The target is a DUF2493 domain-containing protein.

Target sequence: MRKGAQVSKIIIAGSRDIEYYDIERLIENAQANLGFSHISEVVSGCATGIDTLGIKWAEERNIPVKRFPADWERYGRVAGPMRNRQMAEYVGQSGYLVCVWDGKSRGTRNMIEEAKRVGIKRWIERI

Starting minibinder sequence: NVDEDDLDENGEPSPNRAAYEVFEAILELVMKGKSKEFIFEIFSQFDEESLNRVLKQAHKHEKEHPEATKLLIKYLKEFMRRKGYIIKVQ

Predicted complex (target, then binder):
């Protein structure tokens, strides 16, 4: 019997100050709890920390990465929220957010809120 | 006034904290003297509900930077009226 594979774009996001995290375990937890299996594309805001670890994880596995860098020079601090909204709209309601949040990161808080607004299912590990 | 643990009943960030941070970020641009047209470009990236939340935060925190915040409120209300959005916070 063929498994009902769900082909999904996922956002891997999280706090910028996290240097080390087991991204493989994070993804396995998200898959188990949200019920998706095949990852067609990783979507990243290109920040330091979890964003960068997620990009490296995807590249090691030859999973395509869609990058959304924020235009800090043009928009200042609102560039982050603008970029996060673009990411949520890009993945859409059928996508997933896989996230590590220290409870403090404003960018991560905003990414979670944008995912919630679109109806993106979320797996959030709080540290 | 805003705590990093401002969470909803499901343990996720509340939209009020996110709206405050967006308000604060846009206010910085107004304080730097960015044009109305530039600020409207930014507003256009956000939906009606998000802009109403930003407006609520602007009213709540007006006393901190009254001149700039009054200008941001004026811009935001003008943009929302042009878009046909309902202004929920007076």
């Amino acid at each position: 019997m063929r498994k009902g594979a769900q082909v999904s774009k996922i956002i891997i996001a999280g706090s910028r100050d996290i240097e080390y995290y087991d991204i493989e375990r994070l993804i396995e937890n998200a898959q188990a709890n949200l019920g998706f299996s095949h990852i067609s594309e990783v979507v990243s805001g290109c920040a330091t920390g979890i964003d960068t670890l997620g990009i490296k994880w995807a590249e090691e596995r030859n999973i395509p990465v869609k990058r959304f860098p924020a235009d800090w020079e043009r928009y200042g601090r609102v560039a982050g929220p603008m970029r996060n909204r673009q990411m949520a709209e890009y993945v859409g309601q059928s996508g997933y957010l896989v996230c590590v949040w220290d409870g403090k990161s404003r960018g991560t808080r905003n990414m979670i809120e944008e995912a919630k607004r679109v109806g993106i299912k979320r797996w959030i590990e709080r540290i | 006034n805003v705590d990093e643990d401002d969470l909803d009943e499901n343990g996720e960030p509340s939209p009020n904290r996110a709206a405050y941070e967006v308000f604060e970020a846009i206010l910085e641009l107004v304080m730097k003297g960015k044009s109305k047209e530039f600020i409207f470009e930014i507003f256009s990236q956000f939906d009606e509900e998000s802009l109403n939340r930003v407006l609520k935060q602007a009213h709540k925190h007006e006393k901190e930077h009254p001149e700039a915040t009054k200008l941001l409120i004026k811009y935001l209300k003008e943009f929302m009226r042009r878009k046909g959005y309902i202004i929920k916070v007076q």

None of these binders was made or tested; all structures and binding effects are computed predictions.

Could E21->D give the binder a tighter hold on the target?

Result: Yes, a tighter hold is predicted. In the binder's first helix, E21 lies against target R106 and forms salt bridges with both R106 and R109. The shorter aspartate still touches R106 but bridges only to R109, so the contacts do not explain the gain. This mutant becomes the reference, the best design so far, on which new swaps are made.

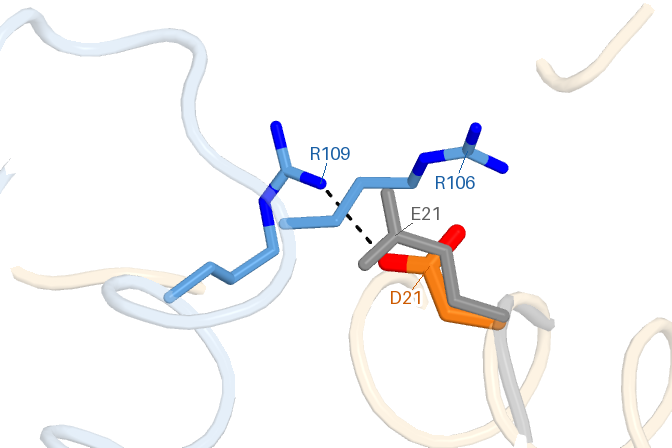
E21->D beside target R106 and R109, with the old side chain gray, the new one orange and target residues blue. In every panel, a dashed line is a polar contact in that particular model; the text goes by what most predictions agree on, which may be fewer bonds.

Would you expect L7->D with R17->E to loosen the binder's hold?

Result: No, the predicted hold is about the same. Binder loop residue 7 loses its contact with target W101, while position 17 in the first helix trades a like-charge encounter with target R109 for a salt bridge. The loss and gain may cancel. Neither swap is kept.

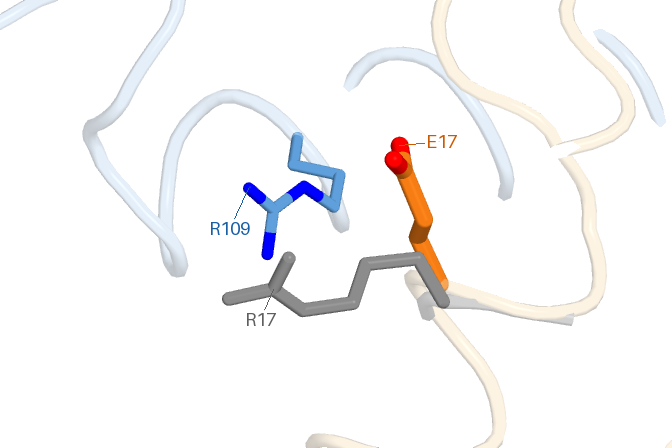
R17->E beside target R109.

Is the E28->K mutant likely to gain or lose affinity?

Result: It is predicted to lose affinity. E28, in the binder's first helix, rests against target R77 and pairs with its charge. Lysine puts a positive charge there, probably turning attraction into repulsion. The reference keeps E28.

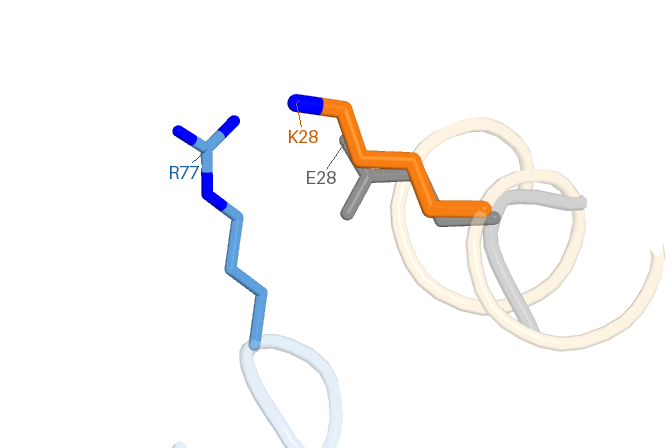
E28->K beside target R77.

How would binding shift if the binder took on L29->M and F38->S?

Result: It is expected to weaken greatly. Methionine at 29 in the first helix preserves the contact with target Y75. In the second helix, F38 lies against target R74 and Y75, whereas serine finds no lasting partner. Losing the ring is the likelier cause, though the swaps are not separated. Both are dropped.

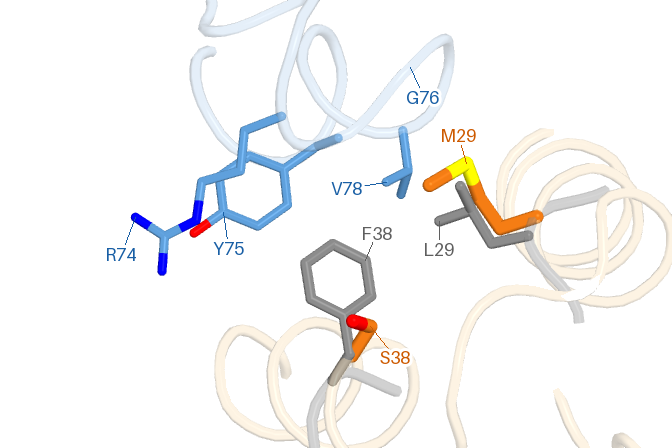
L29->M and F38->S near target R74, Y75 and V78.

Should the combination of E12->H and F38->A be avoided?

Result: Yes, predicted binding drops sharply. Histidine at binder loop position 12 still touches target I124 but gives up the salt bridge to target R122. Alanine at 38 loses the ring's contacts with target R74 and Y75. Either loss could matter, and the reference stands.

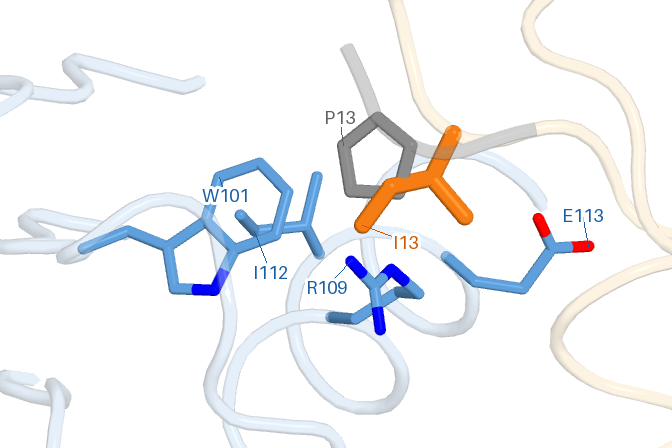
E12->H among target I112, K116, R122 and I124.

Does the mutant with F38->M and I42->L hold the target more tightly?

Result: Seemingly not; its modelled grip is far looser. Both swaps keep the second helix hydrophobic. Methionine reaches target Y75 but no longer R74, while leucine retains isoleucine's contacts with target Y75, V78 and M82. Binder D47 even gains a salt bridge to target R117. Side-chain shape may therefore matter beyond hydrophobicity. Neither swap carries forward.

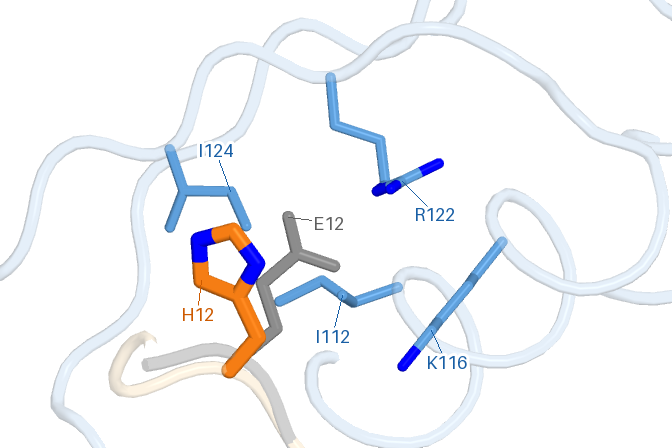

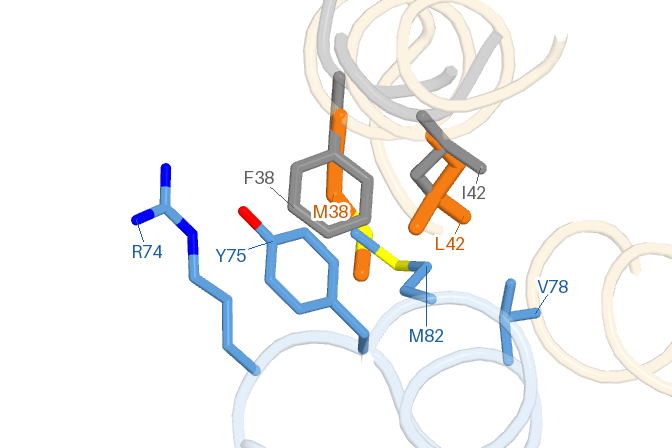

F38->M and I42->L near target R74, Y75, V78 and M82.

Could E24->P tighten the binder's hold?

Result: No, a looser hold is predicted. E24, in the first helix, bridges to target R77 and R106, whereas proline only grazes R77. Binder P15 and A18 lose contact with target E113, which binder P13 now touches, and binder R17 comes off target R109. Proline lacks a backbone hydrogen-bond donor and may distort the helix as well as removing the charge. E24 stays.

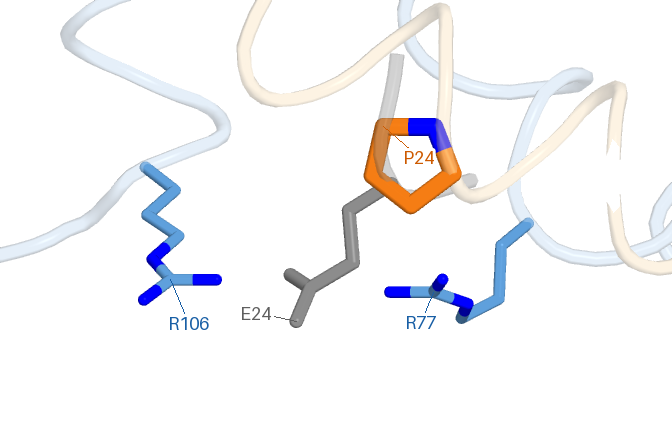
E24->P beside target R77 and R106.

Is F38->D likely to raise or lower affinity?

Result: Predicted affinity falls. Although an acid might seem a good partner for target R74, aspartate makes no stable contact in place of the ring's packing against R74 and Y75. This lone swap suggests that the binder needs a broad nonpolar surface here. F38 stays.

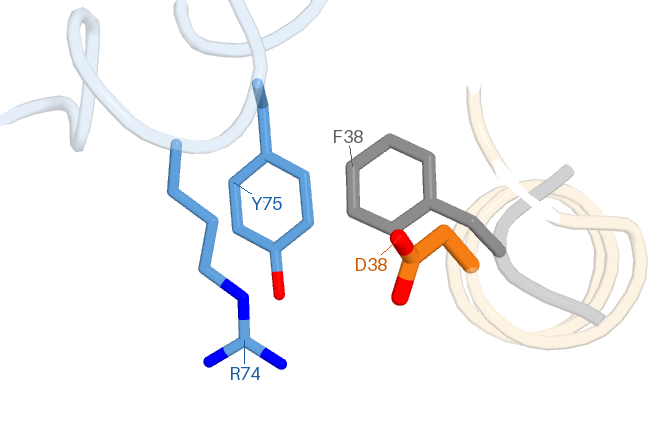
F38->D beside target R74 and Y75.

How would binding respond to A25->L and E28->D?

Result: It is expected to weaken greatly. In the first helix, leucine adds target P81 to alanine's contacts with R77 and V78, while the shorter acid at 28 loses its salt bridge to R77. Binder E24 also loses its bridge to R77, and binder I26 and F46 leave target V78. Crowding at 25, insufficient reach at 28, or both may be responsible. The reference is unchanged.

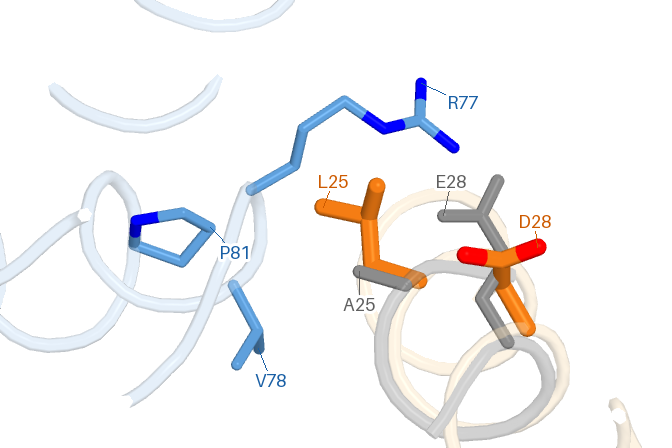
A25->L and E28->D near target R77, V78 and P81.

Should E12->Q together with D21->R be avoided?

Result: Yes, computed binding drops steeply. Glutamine loses the loop's salt bridge to target R122. Arginine at 21 loses the bridge to target R109 and brings a positive charge next to target R106. Binder L7, I26 and E28 also lose packing, although binder D47 gains a bridge to target R117. Removing two acids probably suits this arginine-rich surface poorly, and neither swap is kept.

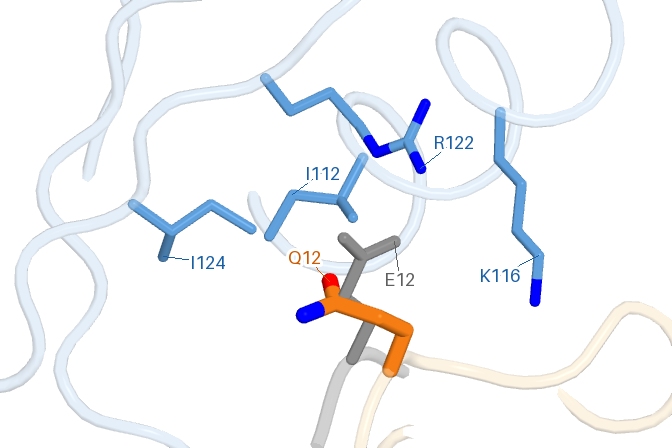
E12->Q among target I112, K116, R122 and I124.

Does the mutant with R17->D and I42->F grip more tightly?

Result: Seemingly not; it fares far worse in the prediction. In the reference, R17 touches target R109, and I42 sits against target Y75, V78 and M82. The mutant cannot be placed reliably on the target, so its contacts offer no explanation. A ring may be too bulky at 42, but that is conjecture. Both swaps are dropped.

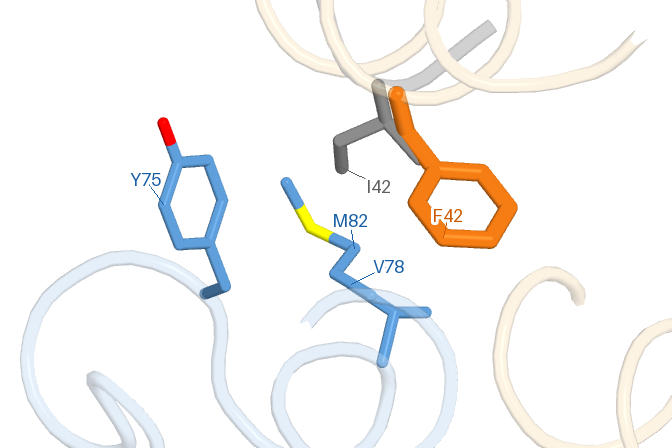
I42->F with target Y75, V78 and M82.

Could F46->Y and S50->R give the binder a firmer hold?

Result: No, the modelled hold loosens. Loop residue F46 touches target V78, M82 and R85, while tyrosine keeps only R85. In the third helix, S50 hydrogen-bonds to R85; arginine puts a like charge there but bridges to target E113 and E114. Binder Q45 gains a backbone hydrogen bond with R85, yet binder E12, P15 and V22 each lose a packing contact. The new polar links apparently fail to compensate, and the reference stands.

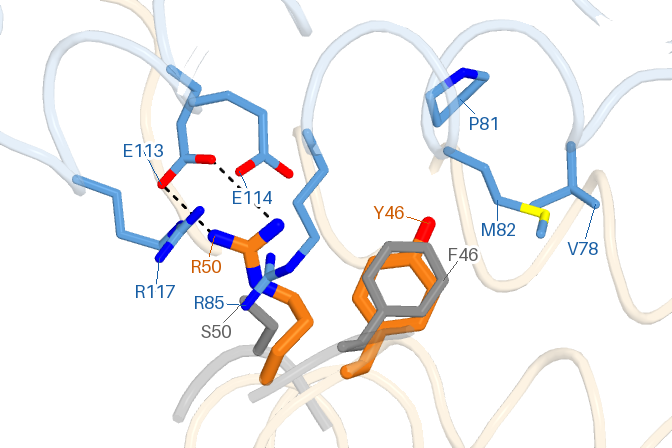
F46->Y and S50->R near target V78, M82, R85, E113 and E114.

Is the V22->W mutant likely to gain or lose affinity?

Result: A large loss is predicted. V22, in the first helix, touches target P81, and tryptophan extends to target V78 and M82 as well. Binder L29 gains contact with V78, but binder I26 and F46 lose it, and binder D21 leaves target R106. The large ring probably displaces its neighbors. V22 stays.

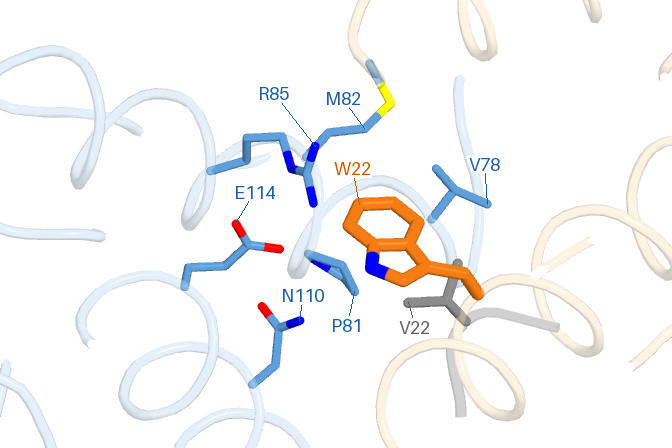
V22->W near target V78, P81 and M82.

How would binding shift with A18->V and Q45->T?

Result: It is predicted to strengthen. In the first helix, A18 touches only target E113, whereas valine also reaches target R109 and N110. Threonine at 45 in the second helix keeps glutamine's contact with target M82. Valine may fill spare room, though neither swap is tried alone. This mutant, which also carries D21, becomes the reference.

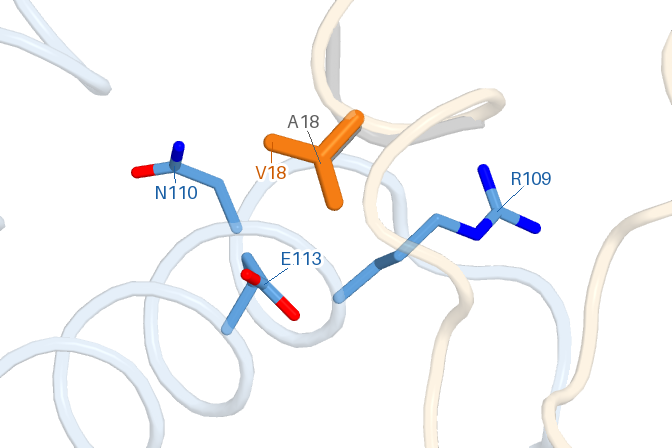
A18->V beside target R109, N110 and E113.

Should R17->F be avoided?

Result: Yes, predicted binding drops. Phenylalanine lies against target R109 as arginine does, and it removes the like charge, so the contacts do not explain the loss. The reference keeps R17.

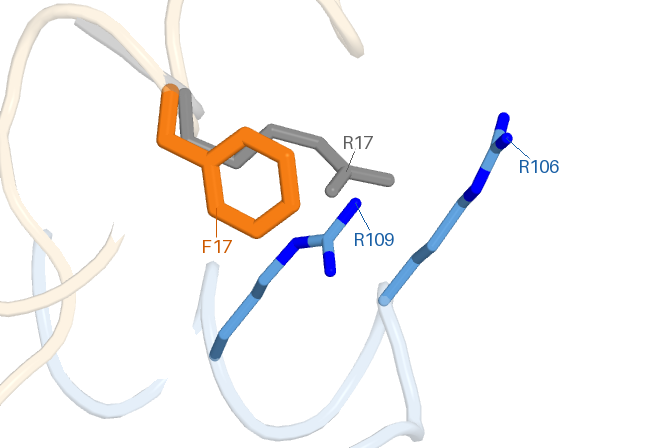
R17->F beside target R106 and R109.

Does the mutant with E28->Q and I42->L hold on more tightly?

Result: Seemingly not; its computed grip loosens greatly. Neutral glutamine cannot form the salt bridge and only brushes target R77. Leucine at 42 keeps target V78 but loses Y75 and M82, and binder I26, E41 and F46 each lose a contact too. Charge and shape may both contribute. Neither swap is kept.

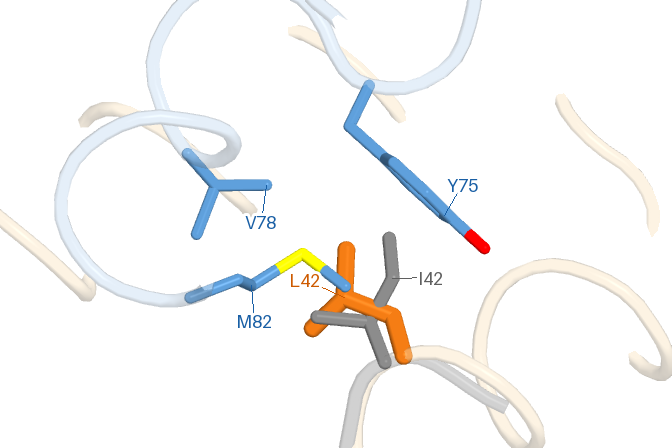
I42->L beside target Y75, V78 and M82.

Could R17->V with D21->T give a tighter hold?

Result: No, a far looser hold is predicted. Valine at 17 still touches target R109, without the like charge. Threonine at 21 loses the salt bridge to R109 and scarcely reaches target R106. The missing acid is a plausible cause, though valine may contribute, since phenylalanine at 17 is also unfavorable. The reference stands.

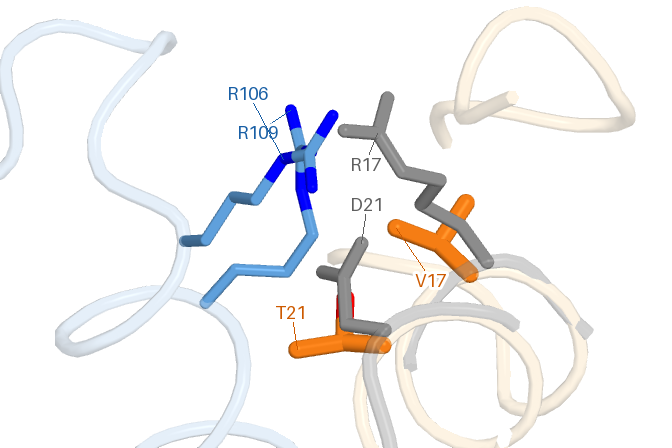
R17->V and D21->T beside target R106 and R109.

Which design is best overall?

The design carrying E21->D, A18->V and Q45->T is predicted to bind better than the start, with a confidently modelled interface.

Final sequence: NVDEDDLDENGEPSPNRVAYDVFEAILELVMKGKSKEFIFEIFSTFDEESLNRVLKQAHKHEKEHPEATKLLIKYLKEFMRRKGYIIKVQ

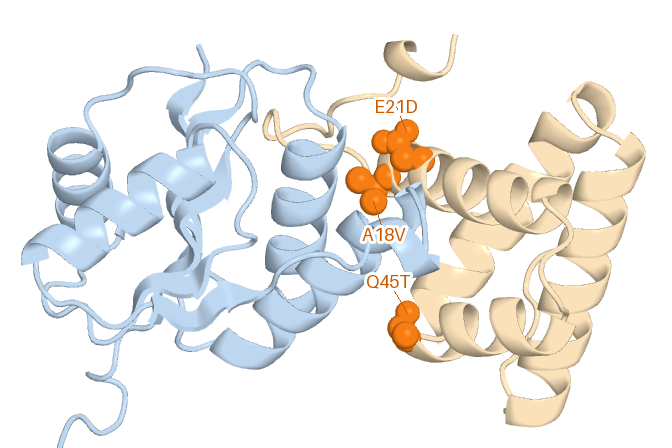
The final complex, with the target pale blue, the binder pale orange and side chains that differ from the start as orange spheres.

What does this target want from a binder?

The predictions favor acids facing the target's arginines: binder D21 at R109, E24 at R77 and R106, E28 at R77, and probably E12 at R122. Length appears to matter, with aspartate preferred at 21 and glutamate apparently needed for reach at 28.

They also favor closely fitted hydrophobic side chains over target Y75, V78, P81 and M82: phenylalanine at binder 38 and 46, isoleucine at 42, and small residues at 22 and 25. Valine at 18 and threonine at 45 are favored as a pair. Evidence for 12, 25, 42 and 46 likewise comes only from paired swaps.

The predictions disfavor positive charge at binder 21 or 28, proline at 24, phenylalanine at 17, loss of the ring at 38, and extra bulk at 22 or perhaps 25, even when the larger side chain touches more of the target.